The target was the Amphi-Trp domain-containing protein from Micrococcaceae.

Target sequence: MAPKTTDYAVTLEIDSREGLEAELDRIVDQAIQHALANPGHGILVTRRAHGSFAIELSADVPQGTIAELDLTVP

Starting minibinder sequence: SLAAARGPRHVPLAPPPGEETPAATRRTLRIMEANLRALEREIRELERELAREGSLETFSDLVMAMIFYMRVRKAYRRLKRQQ

Predicted structure:
């Protein structure tokens, strides 16, 4: 059973270019704080659909890295 | 699609754990710089494409590139300050 302390995940539903930089900046800052609090995990950015993203901590991503998983690619 | 042709991104955000030497830091900074320049070029290209043809796919690619750019840039600035 995996520890729940690494259960950080944020889902983004994005449909507008307006204000995008500020919104992403805030979300990335939150992900940084959680990654710092949870050693042994990297950051995984998953695209589930066009306009739908998840940002999560993952033990499958090496600590101190950020990786992409794109579920929209055939 | 360009995403399929490119393959998934994987970017270092810090020197390897336990290897916080000046040489390892400089290597990591150079890798980050290369990634930031590539992402900047990609973002400019996507914004031009979005202006010409505002497709959901192009917009989605832009969001992905921006997430990576912002994360790597923040890590780069933090590590650069530590030199």
């Amino acid at each position: 059973m995996a520890p729940k302390t690494t259960d950080y995940a944020v889902t983004l539903e994005i449909d507008s270019r307006e204000g995008l930089e500020a919104e992403l900046d805030r979300i990335v800052d939150q992900a940084i704080q959680h990654a710092l609090a949870n050693p042994g995990h990297g950051i995984l950015v998953t695209r589930r659909a066009h306009g739908s993203f998840a940002i999560e901590l993952s033990a499958d991503v090496p600590q101190g890295t950020i990786a992409e998983l794109d579920l929209t690619v055939p | 699609s360009l995403a399929a042709a490119r393959g998934p991104r994987h970017v270092p955000l810090a020197p390897p754990p336990g290897e916080e030497t000046p040489a390892a830091t400089r290597r990591t900074l150079r890798i980050m710089e290369a990634n930031l320049r590539a992402l900047e070029r990609e973002i400019r290209e996507l914004e031009r494409e979005l202006a010409r043809e505002g497709s959901l796919e192009t917009f989605s690619d832009l969001v992905m590139a921006m997430i990576f750019y912002m994360r790597v840039r923040k890590a780069y600035r933090r590590l650069k300050r530590q030199q």

All structures and binding outcomes described here were computed predictions, and none was measured.

The first variant carried D61S, in the binder's third helix, where the aspartate formed a salt bridge with target R47. It ranked far lower than the starting design. Serine still made a hydrogen bond to R47, but a neutral hydroxyl was apparently a poor substitute for a carboxylate opposite this positive charge.

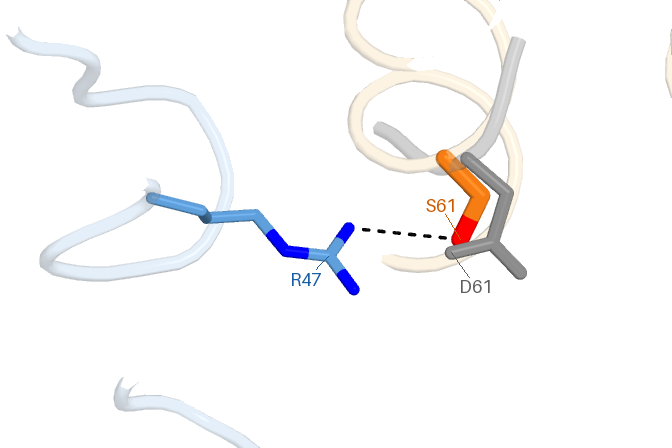
D61S beside target R47, with the old side chain in gray, the new one in orange and the target residue in blue. These views use one predicted model apiece and draw its polar contacts as dashes; the discussion ignores those that don't recur across predictions.

M64H, a turn further along, replaced a methionine that lay against target V45, R47, F53 and E68. By the score, this variant was far inferior to the start. No reliable bound arrangement emerged, so its contacts could not be read. A rigid, polar imidazole probably suited this largely nonpolar site less well than a flexible methionine.

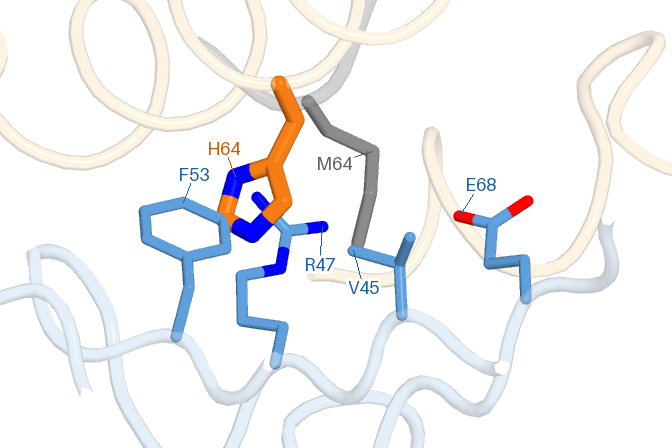
M64H laid onto the earlier design's pose, with target V45, R47, F53 and E68.

F59Y added a hydroxyl to a third-helix ring that touched target I14, D15, S16, R17 and L20. The ranking hardly moved, and the starting design remained the current lead. Tyrosine kept most of those contacts and hydrogen-bonded to the S16 backbone, a gain perhaps offset by losses elsewhere, including the salt bridge from binder E47 to target R17.

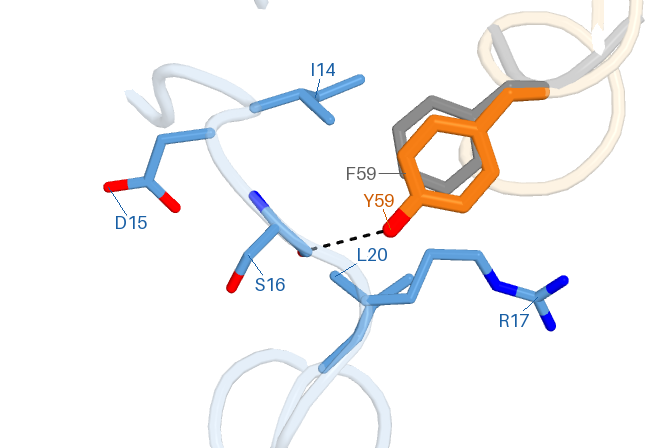
F59Y among target I14, D15, S16, R17 and L20.

In the second helix, E47F exchanged the glutamate paired with target R17 for an aromatic residue. The variant ranked far lower. Phenylalanine settled against target L20, E21 and L24, and the binder adopted a different pose. The new contacts seemingly could not make up for the lost ion pair and the altered placement.

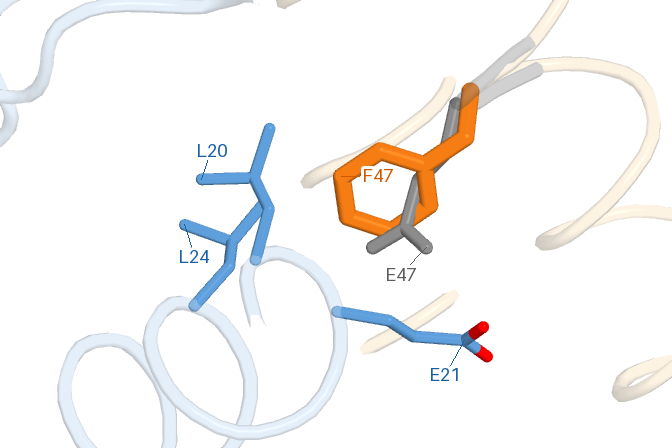
E47F with target L20, E21 and L24, the old binder laid onto the new pose.

F68G removed a third-helix side chain that rested on target V45, I66, A67 and E68. The result was far inferior by the score. Glycine made no consistent contact, and the pose shifted. The loss of nonpolar cover over the target's strands was a likely cause, and glycine may also have weakened the helix.

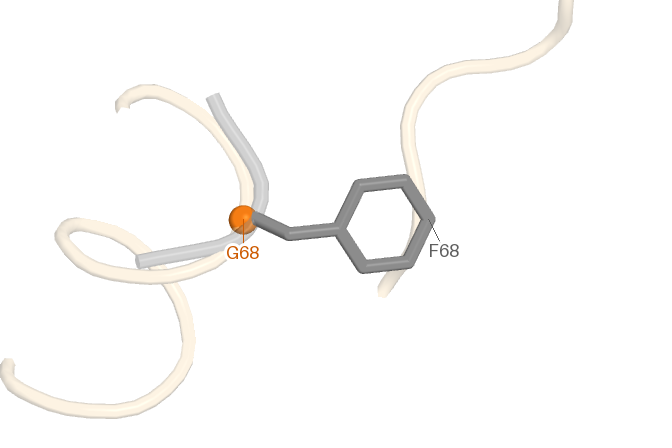
F68G, with the old binder laid onto the new pose.

H10Q lay in the binder's short strand, where histidine touched target T65. This variant ranked higher and became the current lead. Glutamine kept the T65 contact and also reached target A67, suggesting that its flexible side chain lay more easily along the target's strand.

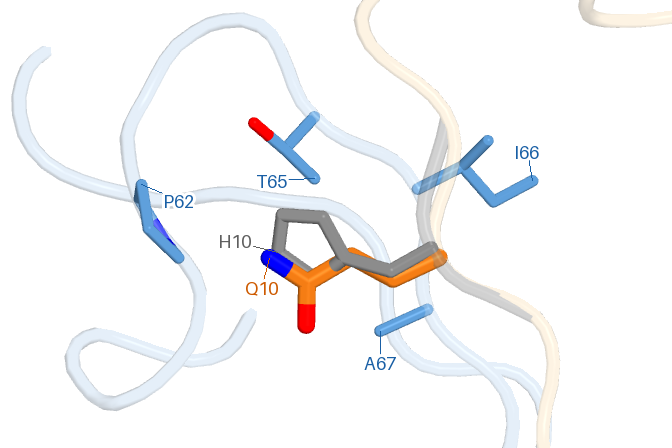
H10Q beside target P62, T65, I66 and A67.

With Q10 in place, L50V shortened a second-helix leucine that only grazed target R17. The variant ranked level with the current lead and was not kept. Valine had no persistent target contact, but there had probably been little to lose at this peripheral position.

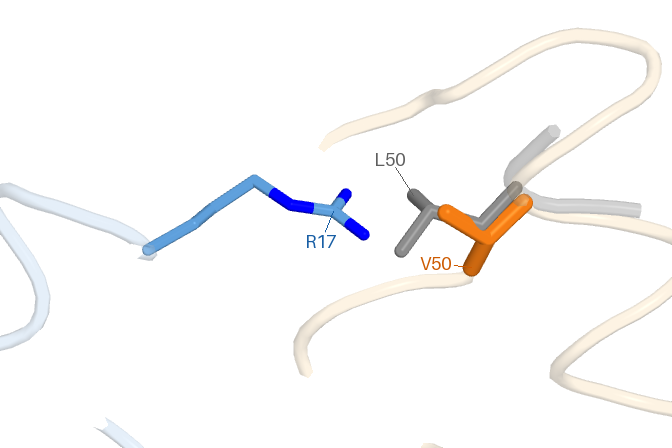
L50V near target R17.

D61W put a bulky indole in place of the aspartate paired with target R47. The score placed it far lower than the current lead. Tryptophan merely brushed target R47 and D70, so added bulk apparently offered no replacement for the salt bridge.

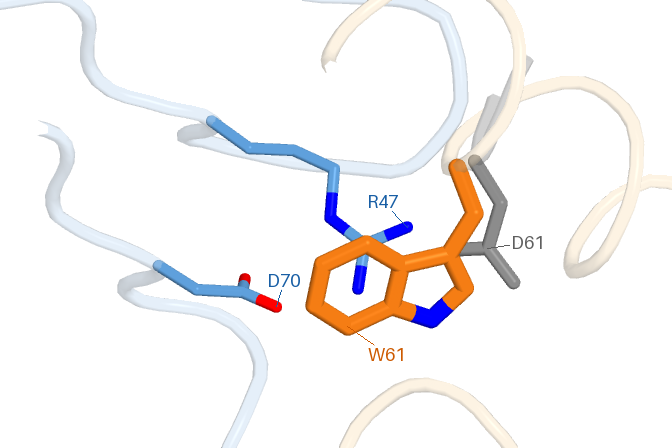
D61W with target R47 and D70.

F59Y was next made in the Q10 background, where the phenylalanine still lay against target I14 to R17 and L20. The two designs were comparable by the score, and phenylalanine stayed. Tyrosine formed hydrogen bonds to the backbone of target S16 and R17. Such bonds may have brought little net benefit, since they replace bonds to water.

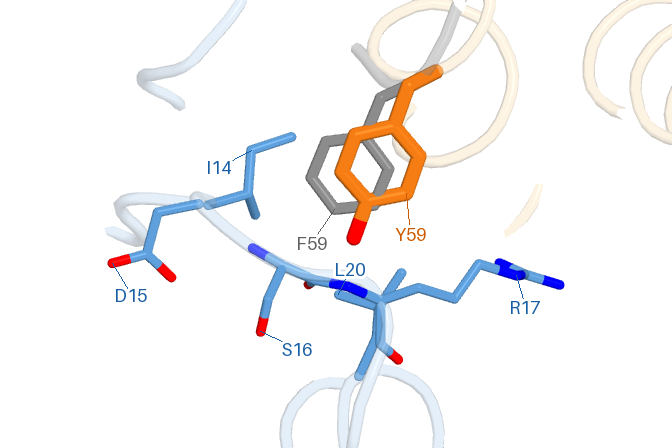
F59Y with target I14, D15, S16, R17 and L20.

D61V placed a small, branched hydrocarbon at the position that bridged to target R47. It proved far inferior by the score, and the binder could not be placed with confidence. Valine is a poor helix former, but the shared outcome of serine, tryptophan and valine pointed to the missing negative charge as the common cause.

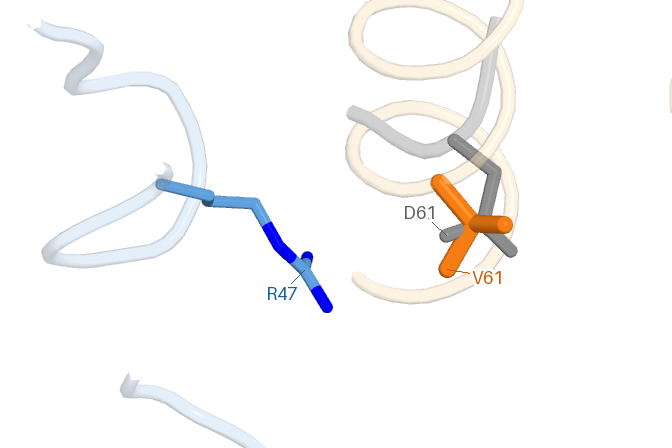
D61V beside target R47.

Near the start of the third helix, L56E put an acidic side chain where leucine leaned on target H50. The variant was superior by the score and became the current lead, now carrying Q10 and E56. Glutamate also touched H50, and the contacts did not explain the gain. It may have been better suited to a partly exposed site, or to the positive end of the helix dipole.

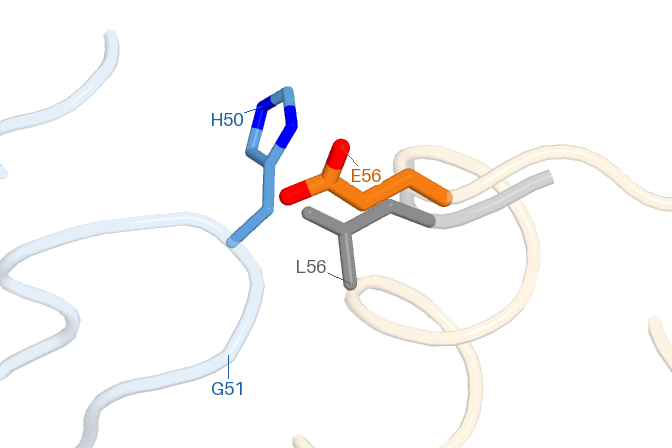
L56E near target H50 and G51.

R9E reversed the charge of a binder loop residue that held target E68 through a salt bridge and backbone hydrogen bonds. This variant ranked far lower. The glutamate had no stable target contact, and the backbone bond between binder V11 and target I66 also disappeared. Repulsion from E68 plausibly loosened the adjoining strand pairing.

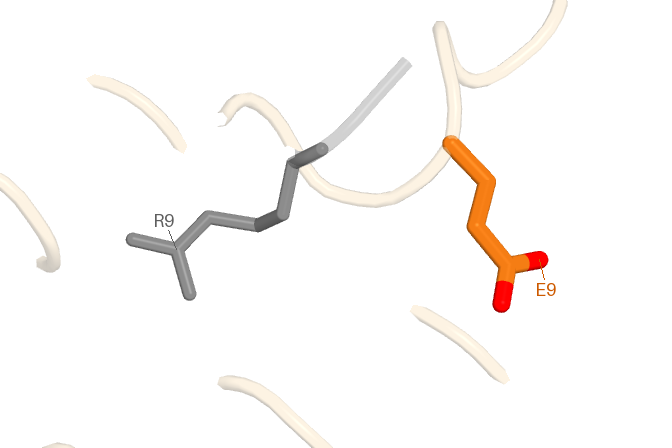
R9E, with the old binder laid onto the new pose.

R71F changed a third-helix arginine that lay against target V28, I32 and I66. The variant ranked higher, and F71 joined Q10 and E56 in the current lead. Phenylalanine retained those neighbors and added target A31, I43 and I55, while binder A14 gained a backbone hydrogen bond with target G64 and Q10 lost its contacts. The ring probably filled this hydrophobic pocket without the cost of burying a charge.

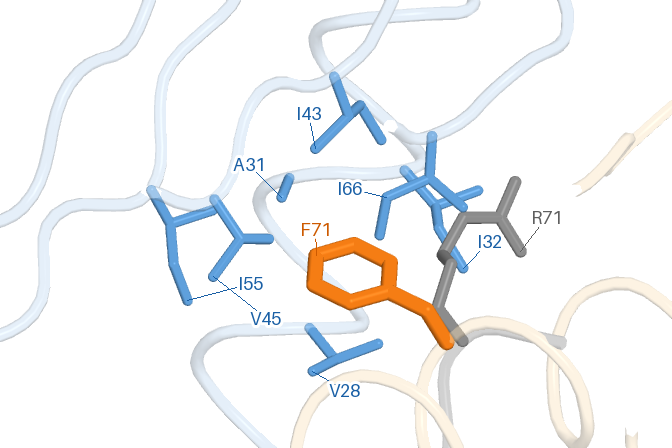
R71F among target V28, A31, I32, I43, V45, I55 and I66.

P17L altered the loop after the binder's strand, at a proline touching target Q63. The ranking was essentially unchanged, and proline was retained. Leucine touched the same residue, suggesting that this edge of the interface had little preference between the two.

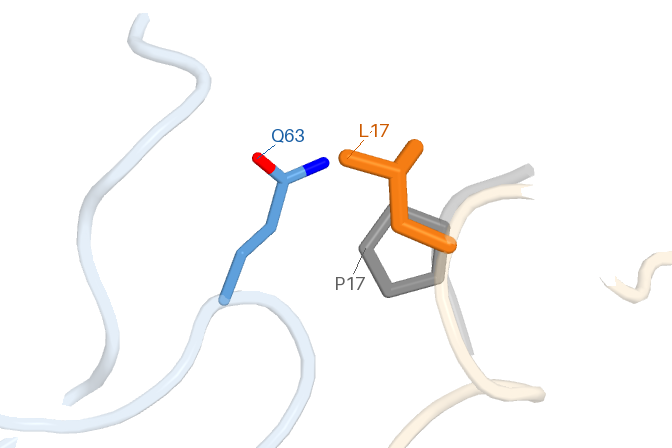
P17L beside target Q63.

S60I replaced a third-helix serine that hydrogen-bonded to target R47 and the backbone of H50. The variant was inferior by the score. Isoleucine touched a wider patch, comprising target I14, R47, H50, G51 and F53, but the hydrogen bonds were gone, as was the salt bridge from binder R6 to target E68. Well-placed polar bonds seemed to matter more here than extra contact surface.

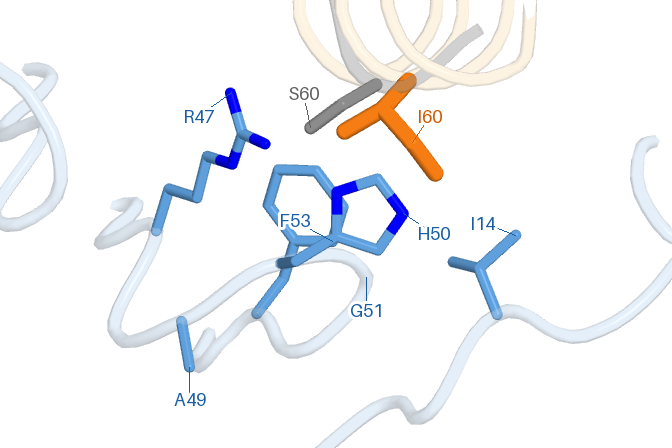
S60I with target I14, R47, A49, H50, G51 and F53.

F71W enlarged the ring in the pocket formed by target V28, A31, I32, I43, I55 and I66. It ranked alongside the current lead, which kept phenylalanine. Tryptophan met the same residues, so the pocket appeared to accept a larger aromatic group without rewarding it.

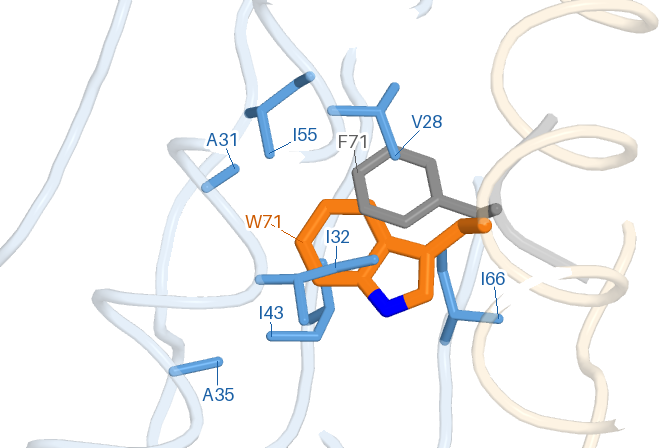
F71W among target V28, A31, I32, A35, I43, I55 and I66.

M66A trimmed a third-helix methionine that contacted target L20 and E21. The score scarcely distinguished the variant from the current lead, and the change was not adopted. Alanine made only glancing contact with target L24, which implied that the methionine had contributed little despite its place at the interface.

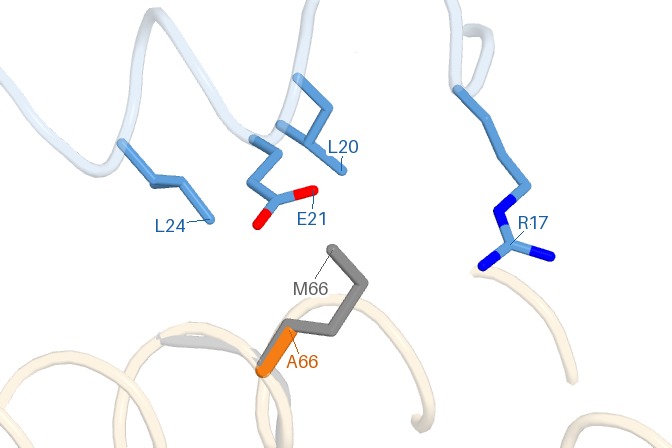
M66A with target R17, L20, E21 and L24.

L62E introduced a carboxylate at a third-helix leucine that lay just within reach of target R17. The variant ranked about the same, leaving the current lead in place. Glutamate formed a salt bridge with R17, but that arginine already had a partner in binder E47, and another may have added little.

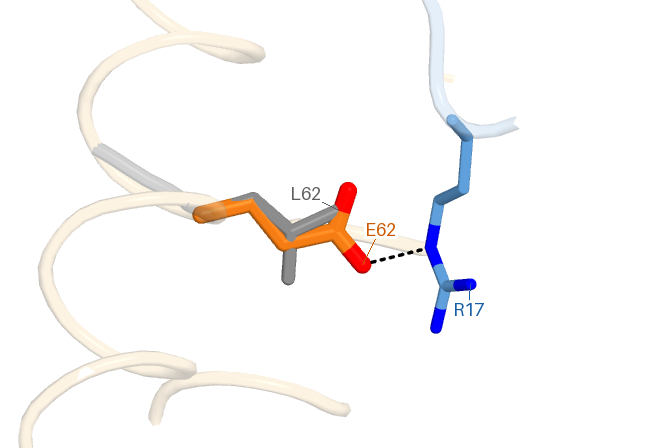
L62E beside target R17.

The best design overall combined H10Q, L56E and R71F, and was far superior to the start by the score.

Final sequence: SLAAARGPRQVPLAPPPGEETPAATRRTLRIMEANLRALEREIRELERELAREGSEETFSDLVMAMIFYMFVRKAYRRLKRQQ

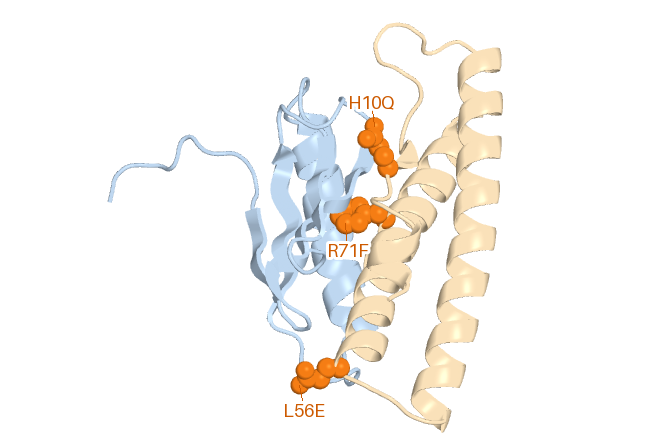
The final complex, with the target in pale blue, the binder in pale orange and the side chains changed by H10Q, L56E and R71F as orange spheres.

The predictions favored a binder that laid a hydrophobic helix face between the target's helix and strands. Binder M64 and F68 covered the area around target V45, with V63 and I67 alongside against target F53. Position 71 did best with an aromatic ring in the pocket around target V28, I32 and I66, where phenylalanine and tryptophan were comparable. At position 59, either phenylalanine or tyrosine served against the target loop from I14 to R17.

Around that core, the predictions favored specific polar partners: an acidic residue at binder position 61 for target R47, a small hydrogen-bonding residue at 60 for target R47 and H50, and glutamate at 47 for target R17. A positive residue at binder position 9 suited target E68 and appeared to support the backbone pairing along target G64 to E68. Glutamine was preferred to histidine at binder position 10 and glutamate to leucine at 56, while positions 17, 50, 62 and 66 were indifferent to the changes tried.

For predicted binding, the changes to avoid were removing the negative charge at binder position 61, reversing the charge at 9, placing histidine at 64 or glycine at 68, and trading the polar bonds at 47 or 60 for hydrophobic bulk.